The target was an HTH arsR-type domain-containing protein from Sphingomonas.

Target sequence: MELDRAVVAFAALAQATRLRTLQLLVGHDGREVRASDIAAALEVPSNTMSTHLAILNRAGLVKSVRNGREVLYSADPKAVHDLLGFAGETILPSDKRLKTRQ

Starting antibody Fv, with heavy (HC) and light (LC) chains each numbered sequentially: VH: EVQLQQSGTVLARPGASVKMSCKASGYDSDKYNIHWVKQRPGQGLEWIGTISPILDTTSYNQKFKGKAKLTAVTSASTAYMEVSSLTNEDSAVYYCTRGRAPDSPSLAYWGQGTSVTVSS VL: DVLMTQTPLSLPVSLGDQASISCRSSQSLLDDDGNTYLEWYLQKPGQSPKLLIYKVSNRDSGVPDRFSGSGSGTDFTLKISRVEAEDLGVYYCFQSTEPKTFGGGTKLEIK

Computed backbone of the complex, before any changes:
Amino acid sequence: MELDRAVVAFAALAQATRLRTLQLLVGHDGREVRASDIAAALEVPSNTMSTHLAILNRAGLVKSVRNGREVLYSADPKAVHDLLGFAGETILPSDKRLKTRQ
Amino acid sequence: EVQLQQSGTVLARPGASVKMSCKASGYDSDKYNIHWVKQRPGQGLEWIGTISPILDTTSYNQKFKGKAKLTAVTSASTAYMEVSSLTNEDSAVYYCTRGRAPDSPSLAYWGQGTSVTVSS
Amino acid sequence: DVLMTQTPLSLPVSLGDQASISCRSSQSLLDDDGNTYLEWYLQKPGQSPKLLIYKVSNRDSGVPDRFSGSGSGTDFTLKISRVEAEDLGVYYCFQSTEPKTFGGGTKLEIK
Repeated sequence: MELDRAVVAFAALAQATRLRTLQLLVGHDGREVRASDIAAALEVPSNTMSTHLAILNRAGLVKSVRNGREVLYSADPKAVHDLLGFAGETILPSDKRLKTRQ
Repeated sequence: EVQLQQSGTVLARPGASVKMSCKASGYDSDKYNIHWVKQRPGQGLEWIGTISPILDTTSYNQKFKGKAKLTAVTSASTAYMEVSSLTNEDSAVYYCTRGRAPDSPSLAYWGQGTSVTVSS
Repeated sequence: DVLMTQTPLSLPVSLGDQASISCRSSQSLLDDDGNTYLEWYLQKPGQSPKLLIYKVSNRDSGVPDRFSGSGSGTDFTLKISRVEAEDLGVYYCFQSTEPKTFGGGTKLEIK
């Protein structure tokens, strides 16, 4: 993962609602979830939730799929793993680099 | 009229558990979260956690993880909180509360509270 | 966790006085959506808390216009223009990011 992509991804997660959104989507194990259901579960206004989902999507941390008139979201766990790998290789001490495999 | 009716006063022994209820009426309880708030005698308010029927999720204040367990029976429009391994620190009034609107975090509707007293 | 600090802890007033209560958060409550999720609650003696103000300055239904909220970022104020006996009790500020946190409370009481 390149530095510019890592910066965008970390910035996307540096907000509580976006981090909770990713946690919620990861907990649904790749199931696609409506933006309105995420908004209601997190008690976030629908337009605010759409903004947060757009930020996460632009950062590559969530995927979107159209299903008729609605947009569904799911986590991209590979993208999260790649970000953690970048952090482990570049900002942890070399003797403590990640031992976890994908 | 939106109402949250909580179960009655509990006197408990240390080490026991208590399970209290919050029955919702006057709205579609499937569309709203229920939050739980603790208030010790003469003290302030503490958020315990939230149960959401929408995506079948719960979230907890880390302080209460393992101490409190939130459940719900949607067909009965009732949320529950179980507080385990009771100590004197658990003596409090416990409130359930609902948001102002489905996607609003503002706690507009409150139950009357359940008083729990833990005595040795 | 976002720490919410209220001052004063106790606010003695005469009926008809103006009252002002301060709340300070340990970090900005401004969201990326441009809203600030800061709220005020009143708990009268023997009662459940009641929502007064949401999103800094919006009064909930049925709240008298003598209550006003203001502030931004980390510094917030609740004002009561002419205190009435029904206004007595403990006021809490609240922020709704998780973990959701209340201020320590300010007791409004008669001199």

All structures and outcomes here were predicted by computation, not measured.

The first variant changed HC Leu55 to His and LC Asp32 to Gly. The leucine had rested against the target's Leu24, His28, Val33, Asp37 and Ala41, and the aspartate had paired with its Arg18. The variant was predicted to underperform its parent by far. No reliable pose emerged, and losing either the hydrophobic packing or the salt bridge could have been responsible.

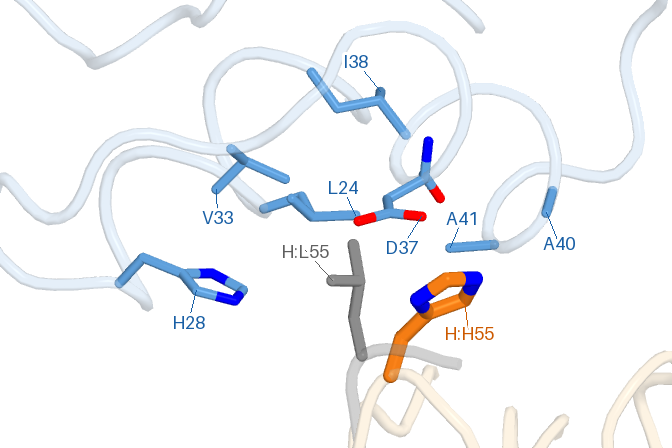
HC Leu55 to His, old side chain gray and new orange, with target Leu24, His28, Val33 and Asp37 in blue. Only one of the repeated predictions is pictured each time, with dashes for its possible hydrogen bonds; the discussion ignores those that don't recur across predictions.

Next came HC Thr57 to Tyr, HC Ala101 to Arg and LC Asp31 to Tyr. The threonine had grazed target His28, the alanine had no lasting contact, and the aspartate had hydrogen-bonded to target Gln15 and His52. This variant was predicted to bind better and became the parent. HC Tyr57 reached target Leu24 and Leu42, LC Tyr31 hydrogen-bonded to Thr17, and LC Asp32 took over Gln15. HC Arg101 made no steady contact, so the tyrosines seemed the likelier contributors.

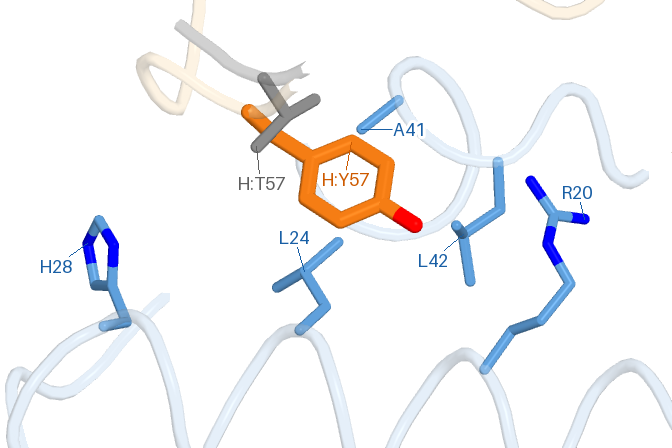
HC Thr57 to Tyr, with target Leu24, His28 and Leu42.

HC Tyr57 to Val replaced the ring covering those leucines, alongside HC Ser104 to Thr, at the edge of target Glu43, and LC Thr97 to Leu, off the interface. Predicted binding was essentially indistinguishable, and the parent stayed. The valine kept only Leu24, but HC Leu55 regained target Ala41, perhaps compensating.

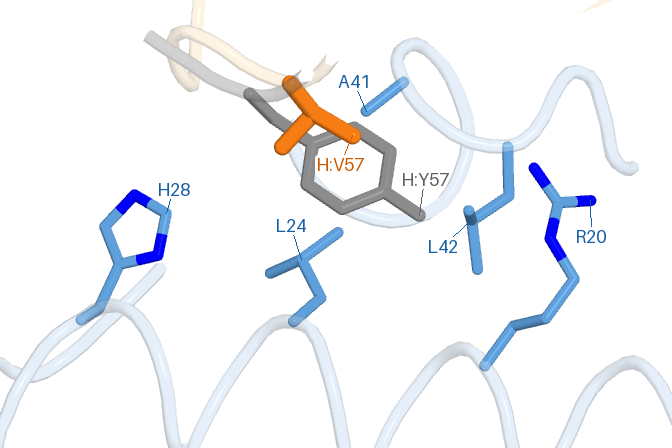
HC Tyr57 to Val, with target Leu24 and Leu42.

HC Ser52 to Thr, HC Leu55 to Phe and HC Asp103 to Glu followed. The serine had touched target Ala41, the leucine Leu24, Val33, Asp37 and Ile38, and the aspartate had skimmed the stretch around Val44. This variant was expected to bind less tightly than the parent. The new residues all made contact, but HC Ile54 lost target Asp37, suggesting that extra bulk had displaced the loop.

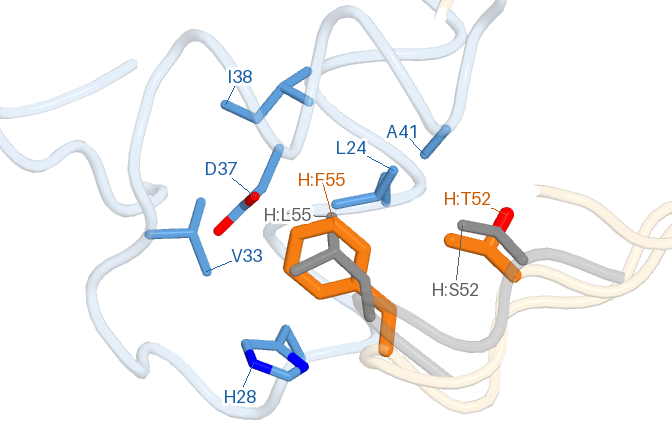
HC Leu55 to Phe and HC Ser52 to Thr, with target Leu24, Val33 and Ala41.

HC Asp56 to Gly and LC Pro99 to Leu altered residues with no steady target contact. The pair helped predicted binding and was carried forward. The leucine only brushed target Arg20, while HC Asn33 settled against Ala41 and LC Glu98 no longer crowded the like-charged Glu43. Adding glycine and removing proline may have let the loops relax, though the effect was at most indirect.

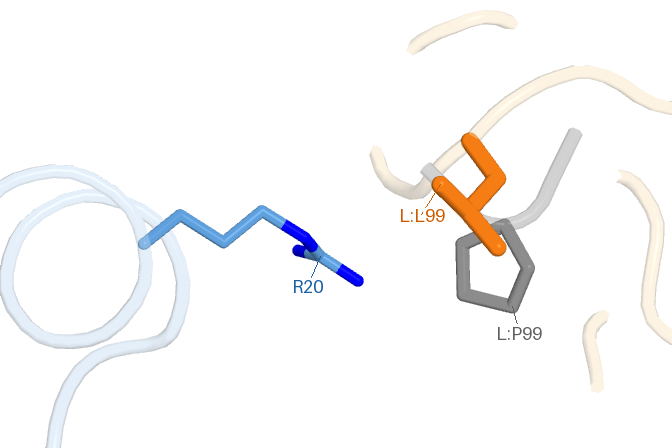
LC Pro99 to Leu, with target Arg20.

The next set was HC Ile54 to Val, HC Asp103 to Asn and LC Thr97 to Leu. The isoleucine had touched target Asp37, the aspartate had met Val44, Pro45 and the Ser46 backbone, and the threonine had no partner. The set outperformed the parent in the prediction and replaced it. HC Val54 kept Asp37, HC Asn103 lay against Ala39 and Val44 and hydrogen-bonded to the latter's backbone, and LC Tyr31 gained Thr48. A neutral amide may have suited a surface so near acidic Glu43.

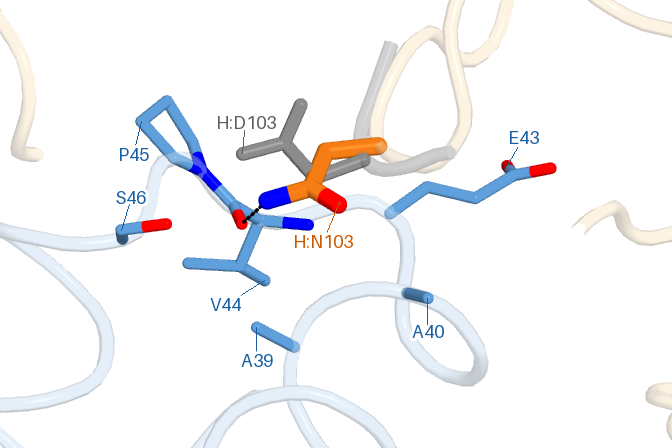
HC Asp103 to Asn, with target Ala39, Val44, Pro45 and Ser46.

HC Asn33 to Ser was paired with LC Asp33 to Gly. The asparagine had hydrogen-bonded to target Glu43 and the backbone of Ala40 and Ala41, and the aspartate had leaned on Pro45. Modelled binding was far worse than the parent's. The glycine lost contact and the serine merely grazed the alanines, probably too short to make the same hydrogen bonds.

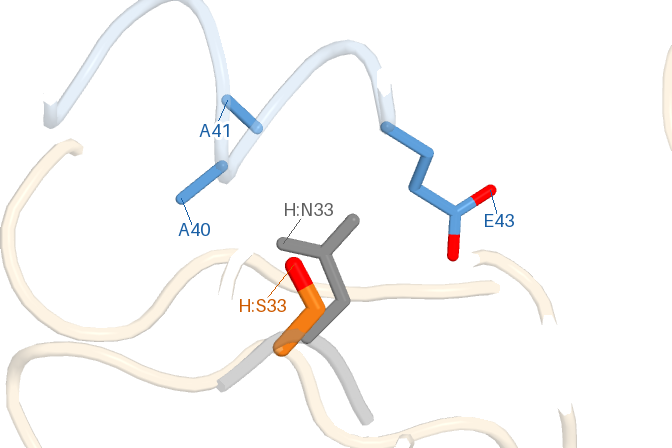
HC Asn33 to Ser, with target Ala40, Ala41 and Glu43.

HC Lys31 to Gln removed a positive charge near target Arg34, while LC Glu98 to Met removed a salt bridge to Arg20. Computed binding was about equal, so the parent was retained. The glutamine brushed target Ala40 and the methionine found Ala16. Relieved repulsion and new packing may have offset the lost bridge.

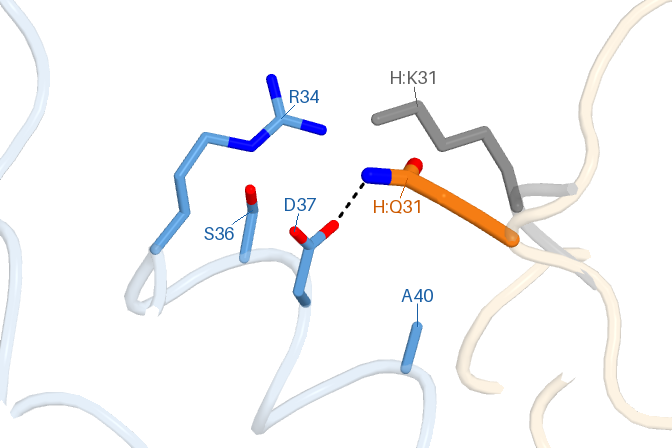
HC Lys31 to Gln, with target Arg34 and Ala40.

Then came HC Leu55 to Gln, HC Tyr57 to Thr and LC Tyr37 to Arg. The HC pair had covered the target patch around Leu24, Val33 and Leu42, and the LC tyrosine had skimmed Pro45. The variant was predicted to bind less tightly. The arginine reached the target's Glu43 backbone, but HC Asn33 lost its bond to that residue. The glutamine held only His28 and the threonine hardly engaged, so polar side chains probably served this greasy patch poorly.

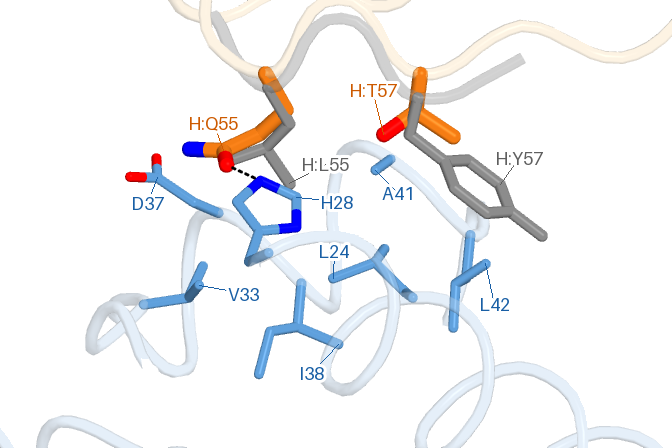
HC Leu55 to Gln and HC Tyr57 to Thr, with target Leu24, His28, Val33 and Leu42.

HC Asn33 to Ile, HC Leu55 to Phe and LC Leu99 to Ile changed the residues facing target Ala40, Ala41 and Glu43, the Leu24 patch, and the edge of Arg20, respectively. Together they hurt predicted binding badly. The phenylalanine still covered its patch, and LC Ile99 lost contact. HC Ile33 touched Ala41 and Glu43 but could not hydrogen-bond through its side chain, likely the main cost.

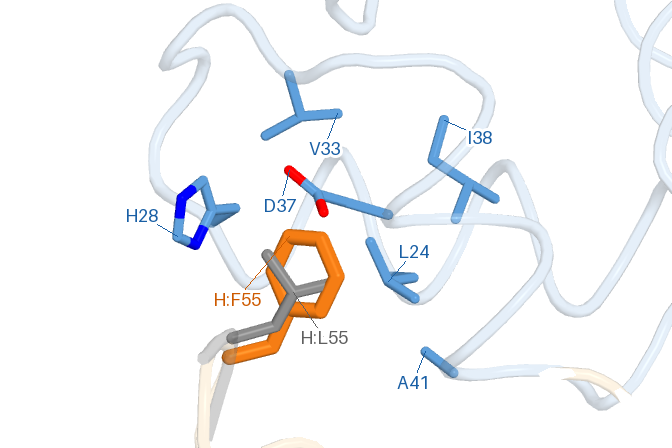
HC Leu55 to Phe, with target Leu24, His28, Val33 and Ala41.

HC Asn33 to Tyr again replaced the hydrogen-bonding amide, joined by HC Val54 to Lys, at target Asp37, and LC Glu98 to His, at the Arg20 salt bridge. The prediction put this set far below the parent, with no dependable pose. Other replacements of LC Glu98 had not always been costly, which cast more suspicion on the bulky HC edits.

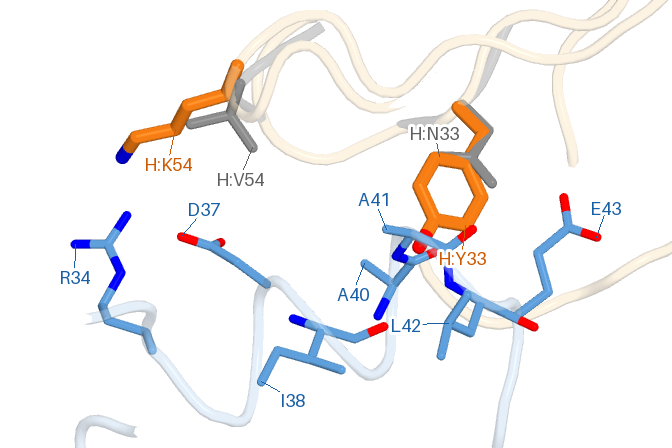
HC Asn33 to Tyr and HC Val54 to Lys, overlaid on the parent's pose, with target Asp37, Ala41 and Glu43.

HC Asn33 to His came with HC Thr50 to Lys and HC Tyr57 to Leu. The asparagine had bonded to target Glu43 and the nearby backbone, the threonine had grazed Glu43, and the tyrosine had covered Leu24 and Leu42. Binding was predicted to be much worse, and the complex could not be placed reliably. Larger side chains may have crowded Glu43.

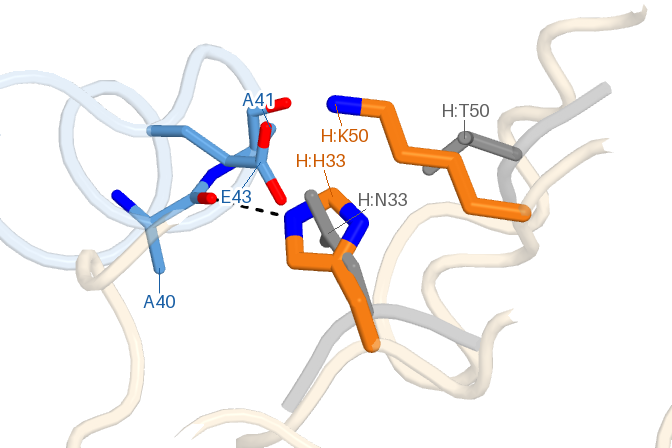
HC Asn33 to His and HC Thr50 to Lys, with target Ala40, Ala41 and Glu43.

HC Asn33 to His was also combined with LC Lys100 to Arg, changing both a hydrogen-bond partner and a salt-bridge partner of target Glu43. Predicted binding was far inferior, again without a trustworthy pose. Since arginine preserved the charge, the histidine was the stronger suspect, although either could have spoiled the geometry.

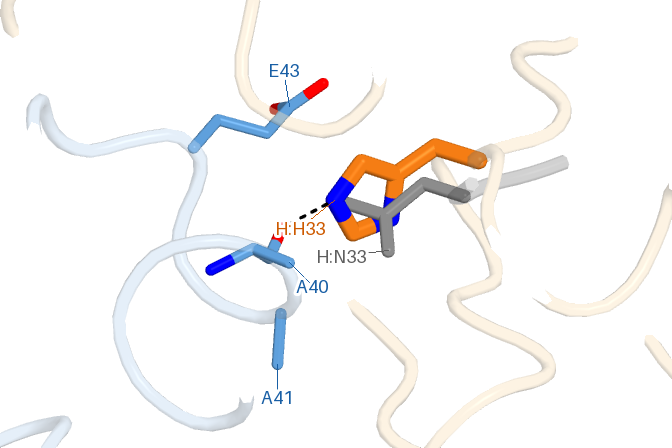
HC Asn33 to His, with target Ala40, Ala41 and Glu43.

HC Tyr57 to Phe removed the hydroxyl from the ring on target Leu24 and Leu42, and LC Glu98 to Tyr replaced the partner of Arg20. The variant was expected to bind about as tightly as the parent, which stayed. The phenylalanine kept both leucines, suggesting the hydroxyl was dispensable. LC Tyr98 met target Ala16, and HC Ser59 picked up Arg20.

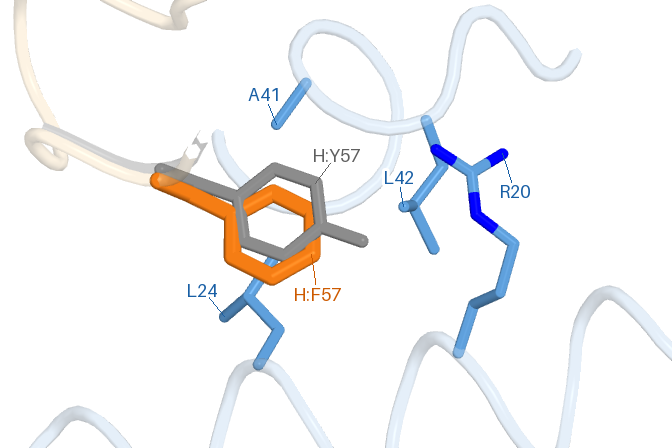
HC Tyr57 to Phe, with target Arg20, Leu24 and Leu42.

HC Asn103 to Asp and LC Tyr31 to Asp restored starting residues, alongside HC Asp30 to Thr, which had no target partner. The asparagine had held target Ala39 and Val44, and the tyrosine Thr17, Thr48 and His52. These edits hurt modelled binding severely. HC Asp103 returned to the Ser46 backbone, LC Asp31 only brushed Gln15, and LC Asp32 lost its bond there. Losing the tyrosine's reach plausibly mattered, but was not isolated.

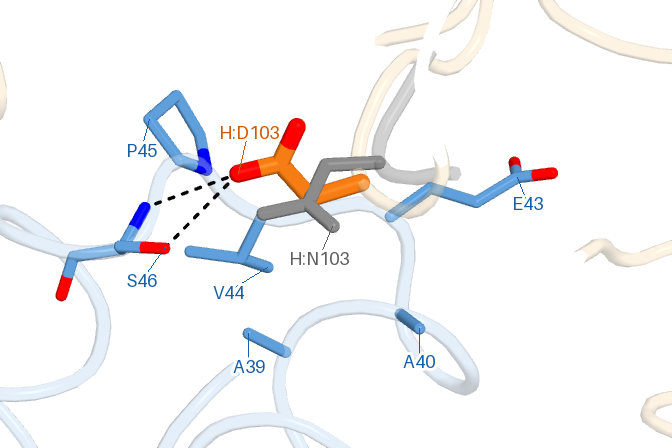
HC Asn103 to Asp, with target Ala39, Val44, Pro45 and Ser46.

HC Ser104 to Lys, LC Tyr31 to Arg and LC Asp32 to Asn followed. The serine had skimmed target Glu43, the tyrosine had spanned Thr17, Thr48 and His52, and the aspartate had bonded to Gln15. The set underperformed the parent in the prediction. All the new side chains made only glancing contact, the arginine near Glu43 and Pro45, so the added positive charge apparently did not repay the lost hydrogen bonds.

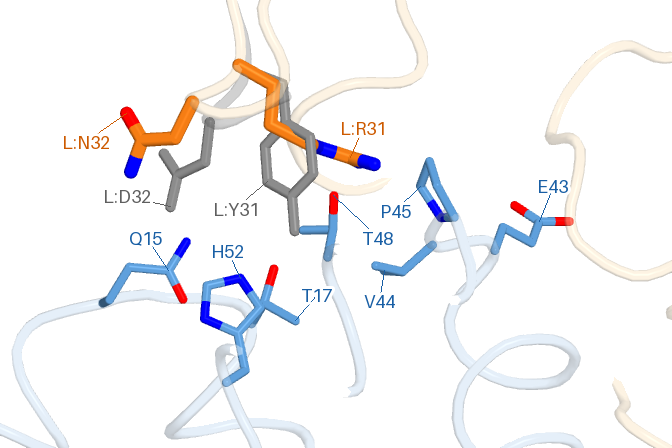
LC Tyr31 to Arg and LC Asp32 to Asn, with target Gln15, Thr17, Glu43 and His52.

HC Tyr57 to Leu, HC Asn103 to Tyr and LC Tyr31 to His altered the residues on target Leu24 and Leu42, on Ala39 and Val44, and on Thr17, Thr48 and His52, respectively. Binding was predicted to be far worse. With no credible pose, the contacts could not explain the loss.

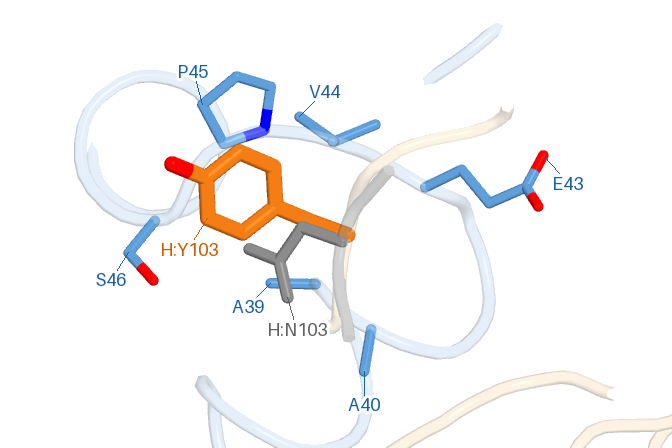
HC Asn103 to Tyr, with target Ala39, Val44 and Pro45.

The best design, predicted to bind far better than the start and with a confidently modelled interface, carried Val54, Gly56, Tyr57, Arg101 and Asn103 in HC, and Tyr31, Leu97 and Leu99 in LC.

Its sequence: VH: EVQLQQSGTVLARPGASVKMSCKASGYDSDKYNIHWVKQRPGQGLEWIGTISPVLGYTSYNQKFKGKAKLTAVTSASTAYMEVSSLTNEDSAVYYCTRGRRPNSPSLAYWGQGTSVTVSS VL: DVLMTQTPLSLPVSLGDQASISCRSSQSLLYDDGNTYLEWYLQKPGQSPKLLIYKVSNRDSGVPDRFSGSGSGTDFTLKISRVEAEDLGVYYCFQSLELKTFGGGTKLEIK

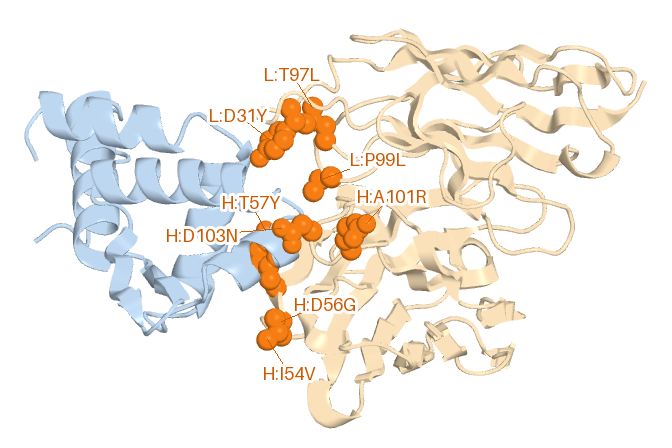
The whole final complex, target pale blue and binder pale orange, with side chains changed from the start as orange spheres.

Although edits always came in groups, the predictions favored a precise polar fit around target Glu43. HC Asn33 bonded to it and to the Ala40 and Ala41 backbone, supported at Glu43 by HC His35 and LC Lys100. Every variant replacing that asparagine fared far worse, whether the substitute was smaller, hydrophobic or aromatic.

The target's Leu24, Val33 and Leu42 patch favored hydrophobic cover: leucine at HC 55, where variants with polar or bulkier residues lost ground, and tyrosine at HC 57, where phenylalanine and valine also seemed tolerable. The predictions further favored neutral asparagine at HC 103 against the Val44 backbone, tyrosine at LC 31 across Thr17, Thr48 and His52, and aspartate at LC 32 for Gln15. The salt bridge from LC Glu98 to target Arg20 appeared replaceable. The changes to avoid were those that disturbed the Glu43 network, made the hydrophobic cover polar, or exchanged LC Tyr31 for a charged residue.